The starting design is a nanobody that sits against a family 2 glycosyl transferase from Bacillota, using its CDR2, CDR3 and part of its framework. All structures and outcomes here are computed predictions, not laboratory measurements.

Target sequence: MSRIQLLVAAVQQDTEELPSKMNIQSDAVIVNQCDRDLTEENDYTDRLGKSHVIKTINKAERGVGLSRNLALKNADHELLQFIDEDIVLDDGYTALMENEFDSHPEADMLLFNVKAVEGRQTYHNTDFARVTWKNYGRYPAYAIAARTAALKGINVKFSVLFGGGAKYSNGEDSLFLHDCLKKGLKIYRTGVSIGHEESDRPSTWFTGFNDKFFFDRGVLYHFLYGALAGAMSLRFLLVHRDEMCREKSVWQCYRLMKKGIRQGRLERL

Starting nanobody: EVQLVESGGGVVQPGGSLRLSCVASRITYRIVAMAWYRQTPGNQRDWLATILNNGNTIYADSVKGRFTVSRDNAKNTVYLQMNSLRPEDTALYYCRDQTRDYWGQGTLVTVSS

Structure prediction before any mutation:
């Protein structure tokens, strides 16, 4: 039994091939959203000849929040790492991650480097430092490792309203980290890399700065900022206007975000 | 702009030793983790060892006990001491900065009689 358990989110994958494709070298929970419901546990031998236990949960449903929540519910090892199906892990990642947690007993959660495909990278850590309200929002879920008992103990879940396969197109990772900080979880970043993203096809989950983008971000901002959502939306647009407000004016984008904020008041996480 | 330069490769007899060096230059940040890899023709790069900025070391099972990684923080240099070399250790050896994912060009080690 490894100290680290991967929590893998996957859609329509061949779960016999996936562990070797990802270079998994630890125990794992794989939630595979597909056309059937079936849970199984199997031994898997990694490329270094070591045996691991893979728990595969096939579910006839869609939604990344549902997937990650199910994986977290089934987490039972000392340490966990959320990871996506398209990430290839570095050899020895378990030893690297264990060393980081052992060297930093104050950390409940560590955000590791995972190199994204060109054009999709949102973060890069160069040091060990606290993650706070000022910088948590850049981190994707696949950067997240945590002490399992600490994370489960605060009873935080990924939103099922945001993210791939959900009603609103993104924000589930920011909401999760926001809620972890709100509950007092001690979150740090580390410069240690554990893998990279690999994709056979151009994949942009981002479809442009369109009406839906700003509306959905308004919904998100309601949950992140409450009464301050309007002010924070304006600040966001002014900071990013050169990139995001090319086809629509700042005012047009703001009106869309305000519609999203109003919709958020009708939603329940 | 960061450059990693390996050196110390060469030809050595079976049972011999070599010490490889990796010098990091043009560094504007603190390197958290440095790793050694090797590659034979037609194969993937194999991870060998990692040294962290706190001095902790981690080894692949295939080289544990024969290879030792160390560092000199003042020189921004990481070393790989290779003892009891075997013909199957013949490969191109790379260092890697795992903080920024930079690779050196490699240094060739040939173990033959």

Numbering runs sequentially along each chain rather than following an antibody scheme. In the binder's framework, D46 forms a salt bridge with target R47, and W47 rests on target D91 and G92. CDR2 lies along a target helix, with binder T50 against L96, L52 against N99, and I58 against A95 and L96. In CDR3, R96 pairs with target D90 and D101 with target K115. Binder Q98 hydrogen-bonds to the backbone of target S193, while binder R100 hydrogen-bonds to target H124 and lies against both it and T126.

How does T99H, in CDR3, compare with the start?

Prediction: It ranks worse, so the start remains the reference, the best design so far and the basis for each new mutant. Binder T99 only grazes target loop residues N113, H124, N125, T126 and G191. The mutant cannot be placed with confidence; a histidine ring may be too bulky here.

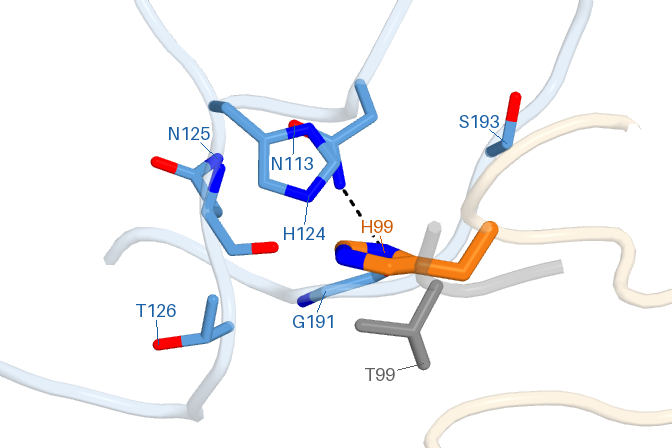
T99H near target N113, H124, N125, T126 and G191, with the old side chain gray, the new one orange and target residues blue. Here and below, any dashes link polar atoms that lie close in one sampled model; some don't hold up in repeat predictions, and the text doesn't count them.

What does T50Q+I58T do in CDR2?

Prediction: Predicted affinity decreases. Both original residues touch target L96, and binder I58 also covers target A95. No reliable pose emerges. More polar side chains may suit this hydrophobic patch poorly, though neither mutation is tested alone.

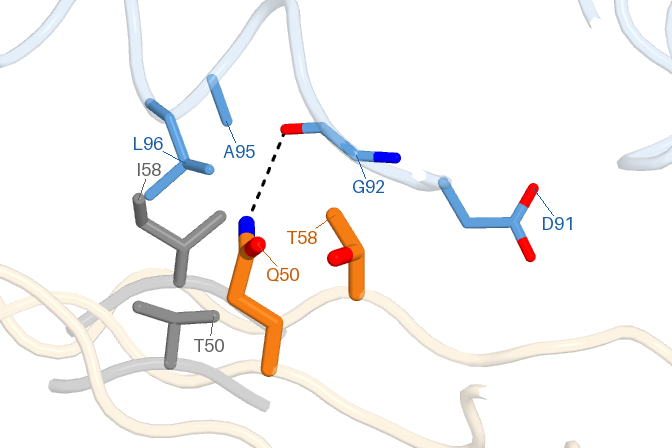
T50Q+I58T beside target D91, G92, A95 and L96.

How does T99P fare?

Prediction: It scores below the reference. Threonine's light contacts with the target loops give way to an uncertain placement. Proline restricts the backbone and lacks an amide hydrogen, which could disturb the shape of CDR3.

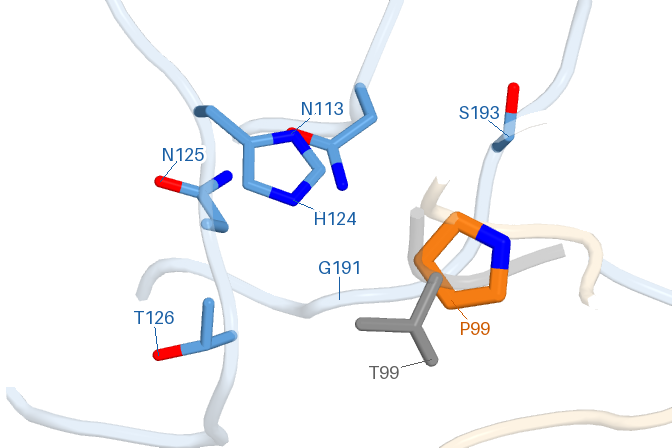
T99P among target N113, H124, N125, T126 and G191.

What follows from R96F?

Prediction: The mutant ranks worse. Phenylalanine cannot reproduce the salt bridge from binder R96 to target D90. That loss is a plausible cause, although the new contacts are unresolved.

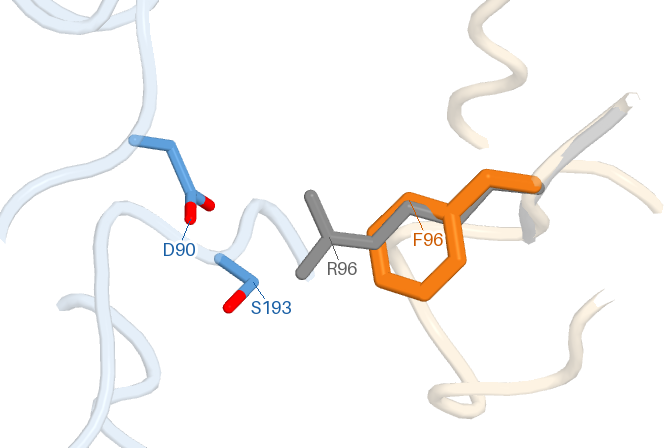
R96F overlaid on the earlier pose, near target D90 and S193.

And from R96P+Q98G?

Prediction: Computed affinity decreases. The pair removes the side chains that bond to target D90 and the S193 backbone, and leaves no dependable pose. Lost bonds, altered loop flexibility or both could be responsible.

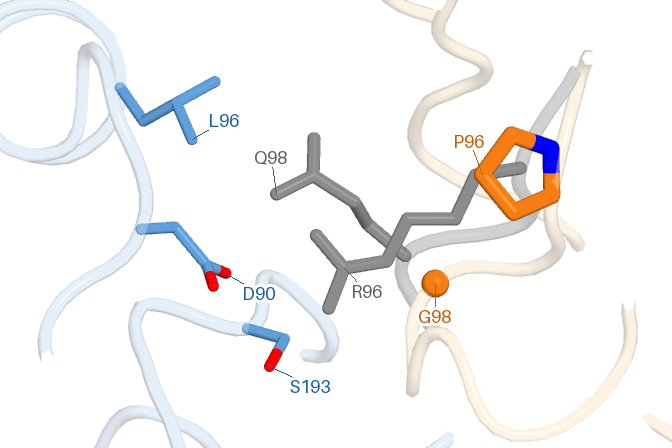
R96P+Q98G overlaid on the earlier pose, with target D90, L96 and S193.

What happens with D101Q?

Prediction: Predicted affinity increases greatly, and this mutant becomes the reference. The salt bridge to target K115 disappears, but glutamine still lies against K115, also touches target S193, and hydrogen-bonds to the backbone of target G195. Elsewhere, binder Q98 gains a hydrogen bond to target D90, as does the backbone of binder R45 to target R47. A longer, neutral side chain may reach the target backbone better while avoiding repulsion from D90.

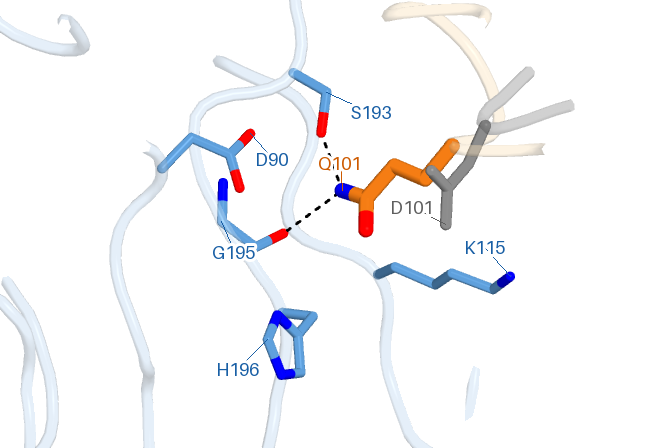
D101Q with target D90, K115, S193 and G195.

How does T99H behave with D101Q in place?

Prediction: It ranks far worse than the new reference. Binder T99 again only brushes the target, including N113, H124 and S193, and the histidine version has no trustworthy placement. Light contact need not mean spare room.

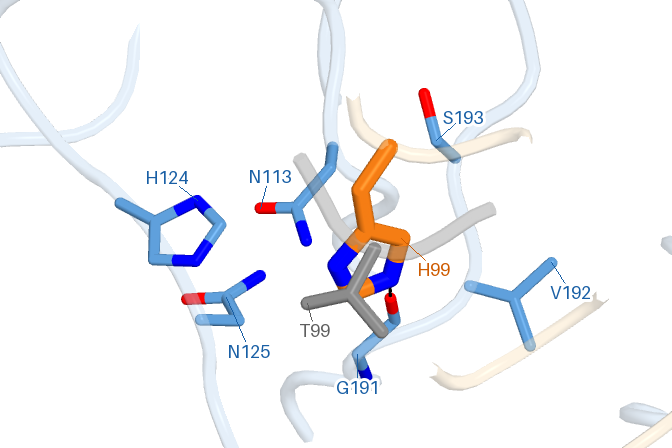
T99H near target N113, H124, N125, G191 and S193.

What is the effect of L52F in CDR2?

Prediction: It scores far above the reference and is carried forward. Leucine by now only skims target N99, E100 and V192, whereas phenylalanine settles against target L96, N99 and V192. The larger ring probably fills space between the helix and the neighbouring loop, outweighing the contact that binder I58 loses with target N99.

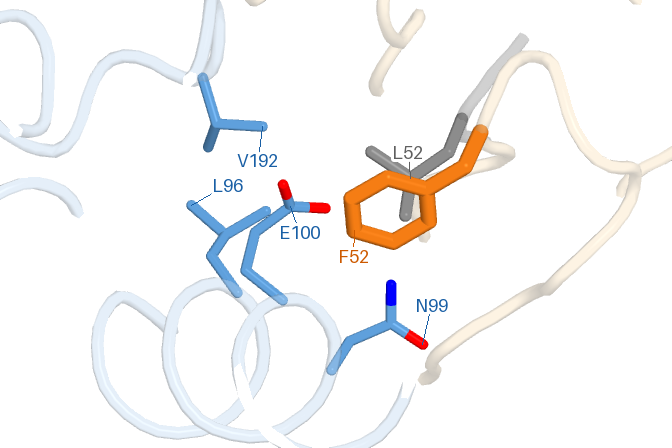
L52F beside target L96, N99, E100 and V192.

Where does N56H+Q98Y rank?

Prediction: Far below the reference. Binder N56 hydrogen-bonds to target N99 and S103, while binder Q98 bonds to target D90 and S193 and leans on target L96. Rings may not fit these polar arrangements, but the pose is uncertain and the two mutations cannot be separated.

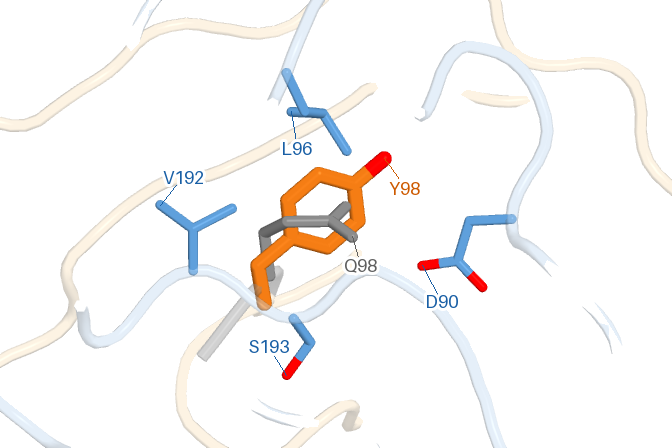
Q98Y overlaid on the earlier pose, with target D90, L96, V192 and S193.

What about R30S+Q98I?

Prediction: Modelled affinity decreases sharply. Binder position 30 grazes target T126 either way. At 98, isoleucine keeps the main-chain bonds to target S193 and touches target V192, but loses glutamine's side-chain bonds to D90 and S193 and its contact with L96. Binder F52, T99 and Q101 also lose contacts with target V192, N113 and K115, respectively. Q98I looks the likelier cause, though it is not isolated.

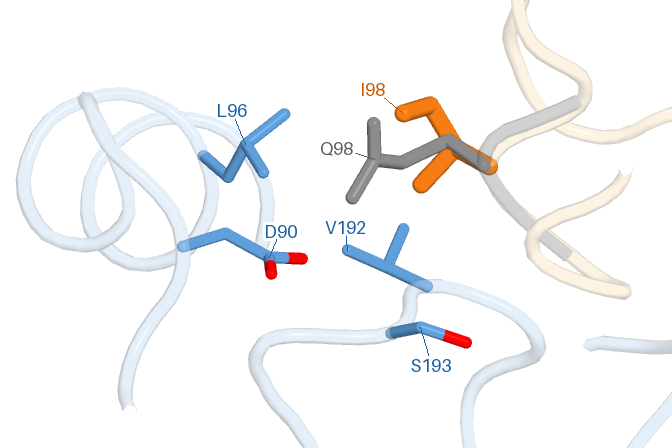
Q98I with target D90, L96, V192 and S193.

How does N56P+I58L compare?

Prediction: This pair ranks worse. Leucine retains contact with target A95 and L96 and adds N99, but proline gives up the hydrogen bonds to target N99 and S103. Binder F52 also loses its packing against target V192. These losses may outweigh the added contact.

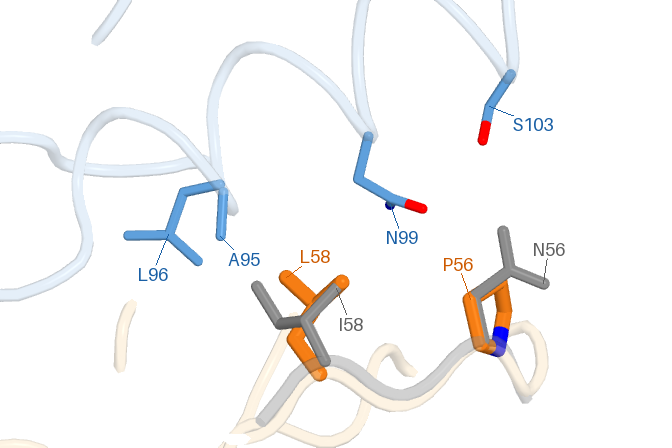
N56P+I58L along target A95, L96, N99 and S103.

What does Y29Q+R100W bring?

Prediction: Predicted affinity increases, and both mutations enter the reference. Binder position 29 only skims target T126, before and after. Tryptophan gives up arginine's hydrogen bond to target H124 but lies across both H124 and T126. Binder R30 now rests on target T126, while binder T99 gains a bond to the backbone of target G191 and loses its bond to N113 and packing on T126. Either mutation could drive the gain.

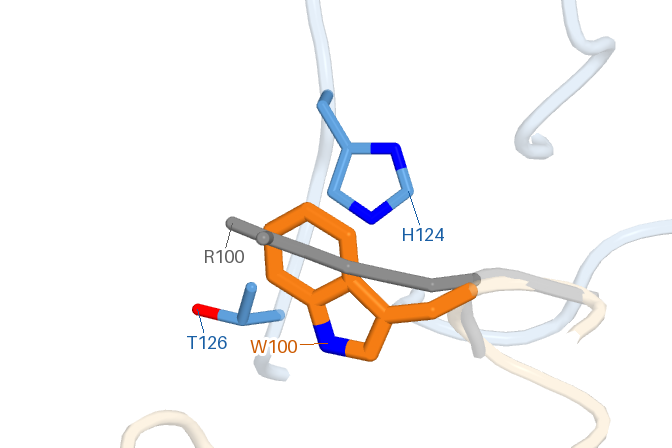
R100W beside target H124 and T126.

How does the design respond to R96N?

Prediction: It scores far below the reference. Short, neutral asparagine makes no lasting target contact where arginine pairs with target D90. Binder Q101 also loses its contacts with target K115 and G195, although binder R30 gains one with target D127. The salt bridge may help position the rest of CDR3.

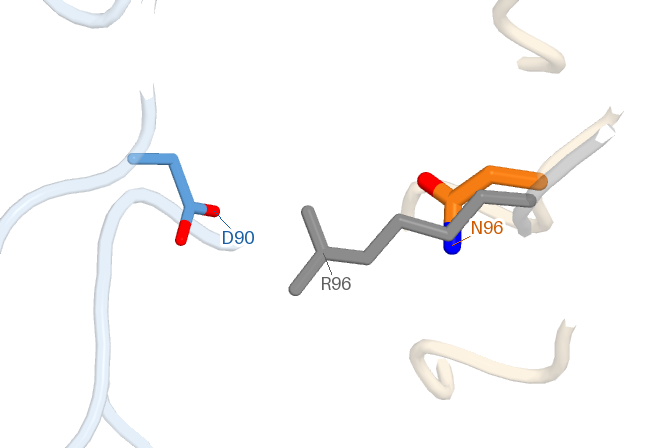
R96N with target D90.

What does R30A do in CDR1?

Prediction: The ranking is essentially unchanged, and the reference keeps R30. Alanine only brushes target T126, where arginine rests against it, and the backbone of binder W47 gains a hydrogen bond to target D91. The arginine contact appears dispensable.

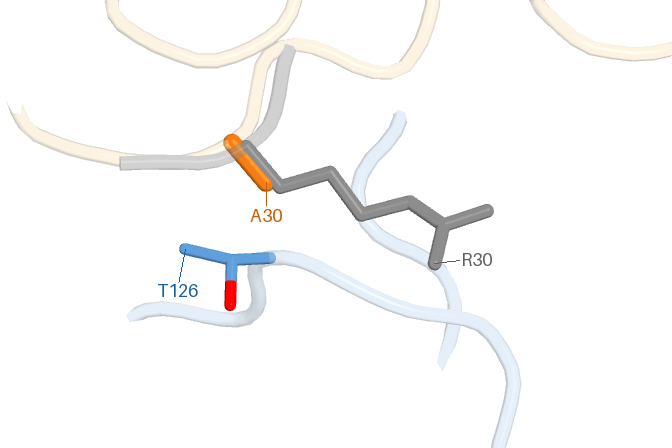
R30A near target T126.

And T50G in CDR2?

Prediction: It scores about level with the reference and is not adopted. Glycine loses threonine's contact with target L96, which may matter little because binder F52 and I58 also cover that residue.

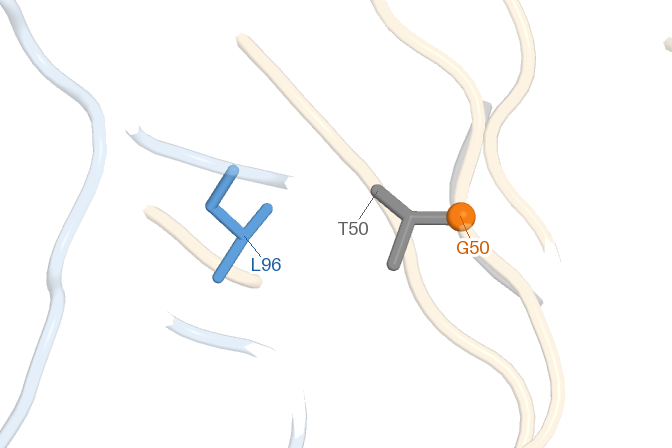
T50G beside target L96.

What comes of R96N+T99D?

Prediction: Expected affinity decreases steeply. In the reference, binder R96 pairs with target D90, and binder T99 bonds to target G191 and S193. The mutant has no reliable pose. Since R96N alone is already very costly, the aspartate's share is unknown.

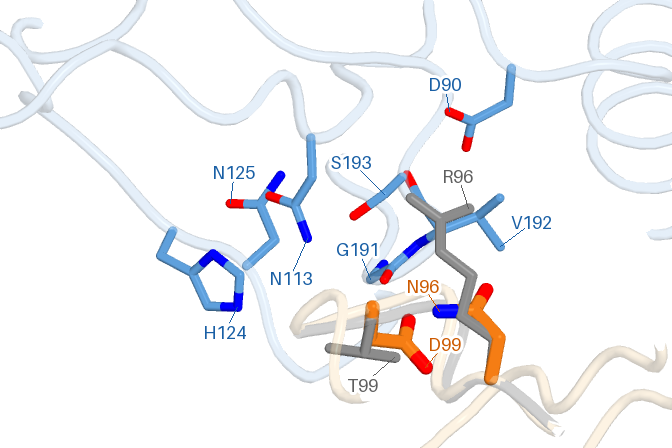
R96N+T99D overlaid on the earlier pose, near target D90, N113, H124, G191 and S193.

Where does W100Q land?

Prediction: It ranks about the same, and the reference keeps W100. Tryptophan's packing against target H124 and T126 gives way to faint contact with K115 and H124, while the backbone of binder W47 gains a bond to target D91. The ring therefore seems unnecessary, and its contacts do not explain the earlier gain from Y29Q+R100W.

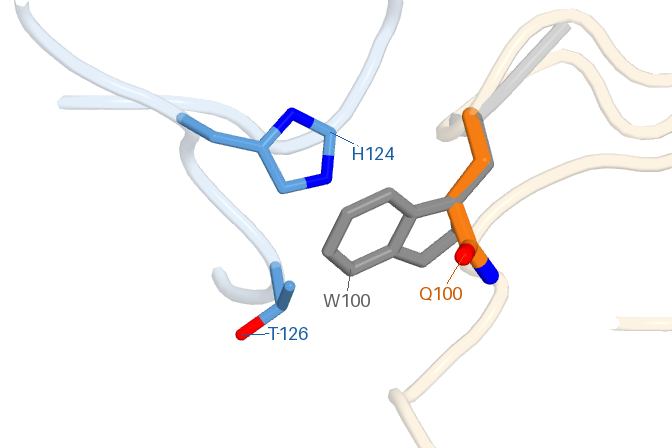
W100Q near target H124 and T126.

The best design overall carries Y29Q+L52F+R100W+D101Q. It ranks far better than the start, and its interface is predicted with confidence.

Final nanobody: EVQLVESGGGVVQPGGSLRLSCVASRITQRIVAMAWYRQTPGNQRDWLATIFNNGNTIYADSVKGRFTVSRDNAKNTVYLQMNSLRPEDTALYYCRDQTWQYWGQGTLVTVSS

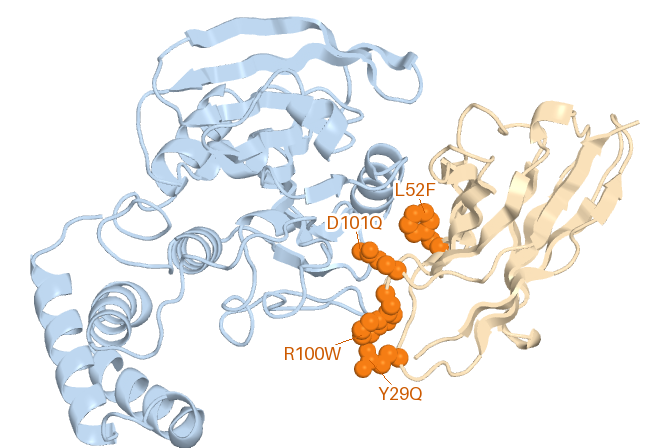
The final complex, with the target pale blue, the binder pale orange and the side chains that differ from the start as orange spheres.

Against this target, the predictions favor a polar CDR3 anchored around target D90 and S193. That means arginine at binder 96 for the salt bridge, glutamine at 98 for hydrogen bonds, a small threonine at 99, and glutamine rather than aspartate at 101 to reach the backbone of target G195. In CDR2, they favor an aromatic ring at 52 against target L96, N99 and V192, probably supported by a hydrogen-bonding asparagine at 56 and a hydrophobic side chain at 58. Binder framework residues D46, W47 and D61 also contact the target, but their importance is untested.

Binder positions 30, 50 and 100 tolerate the smaller side chains tried singly there. The predictions argue against removing the arginine at binder 96 or placing histidine or proline at 99. On the weaker evidence of paired mutations, they also disfavor giving up the hydrogen-bonding amides at binder 56 and 98.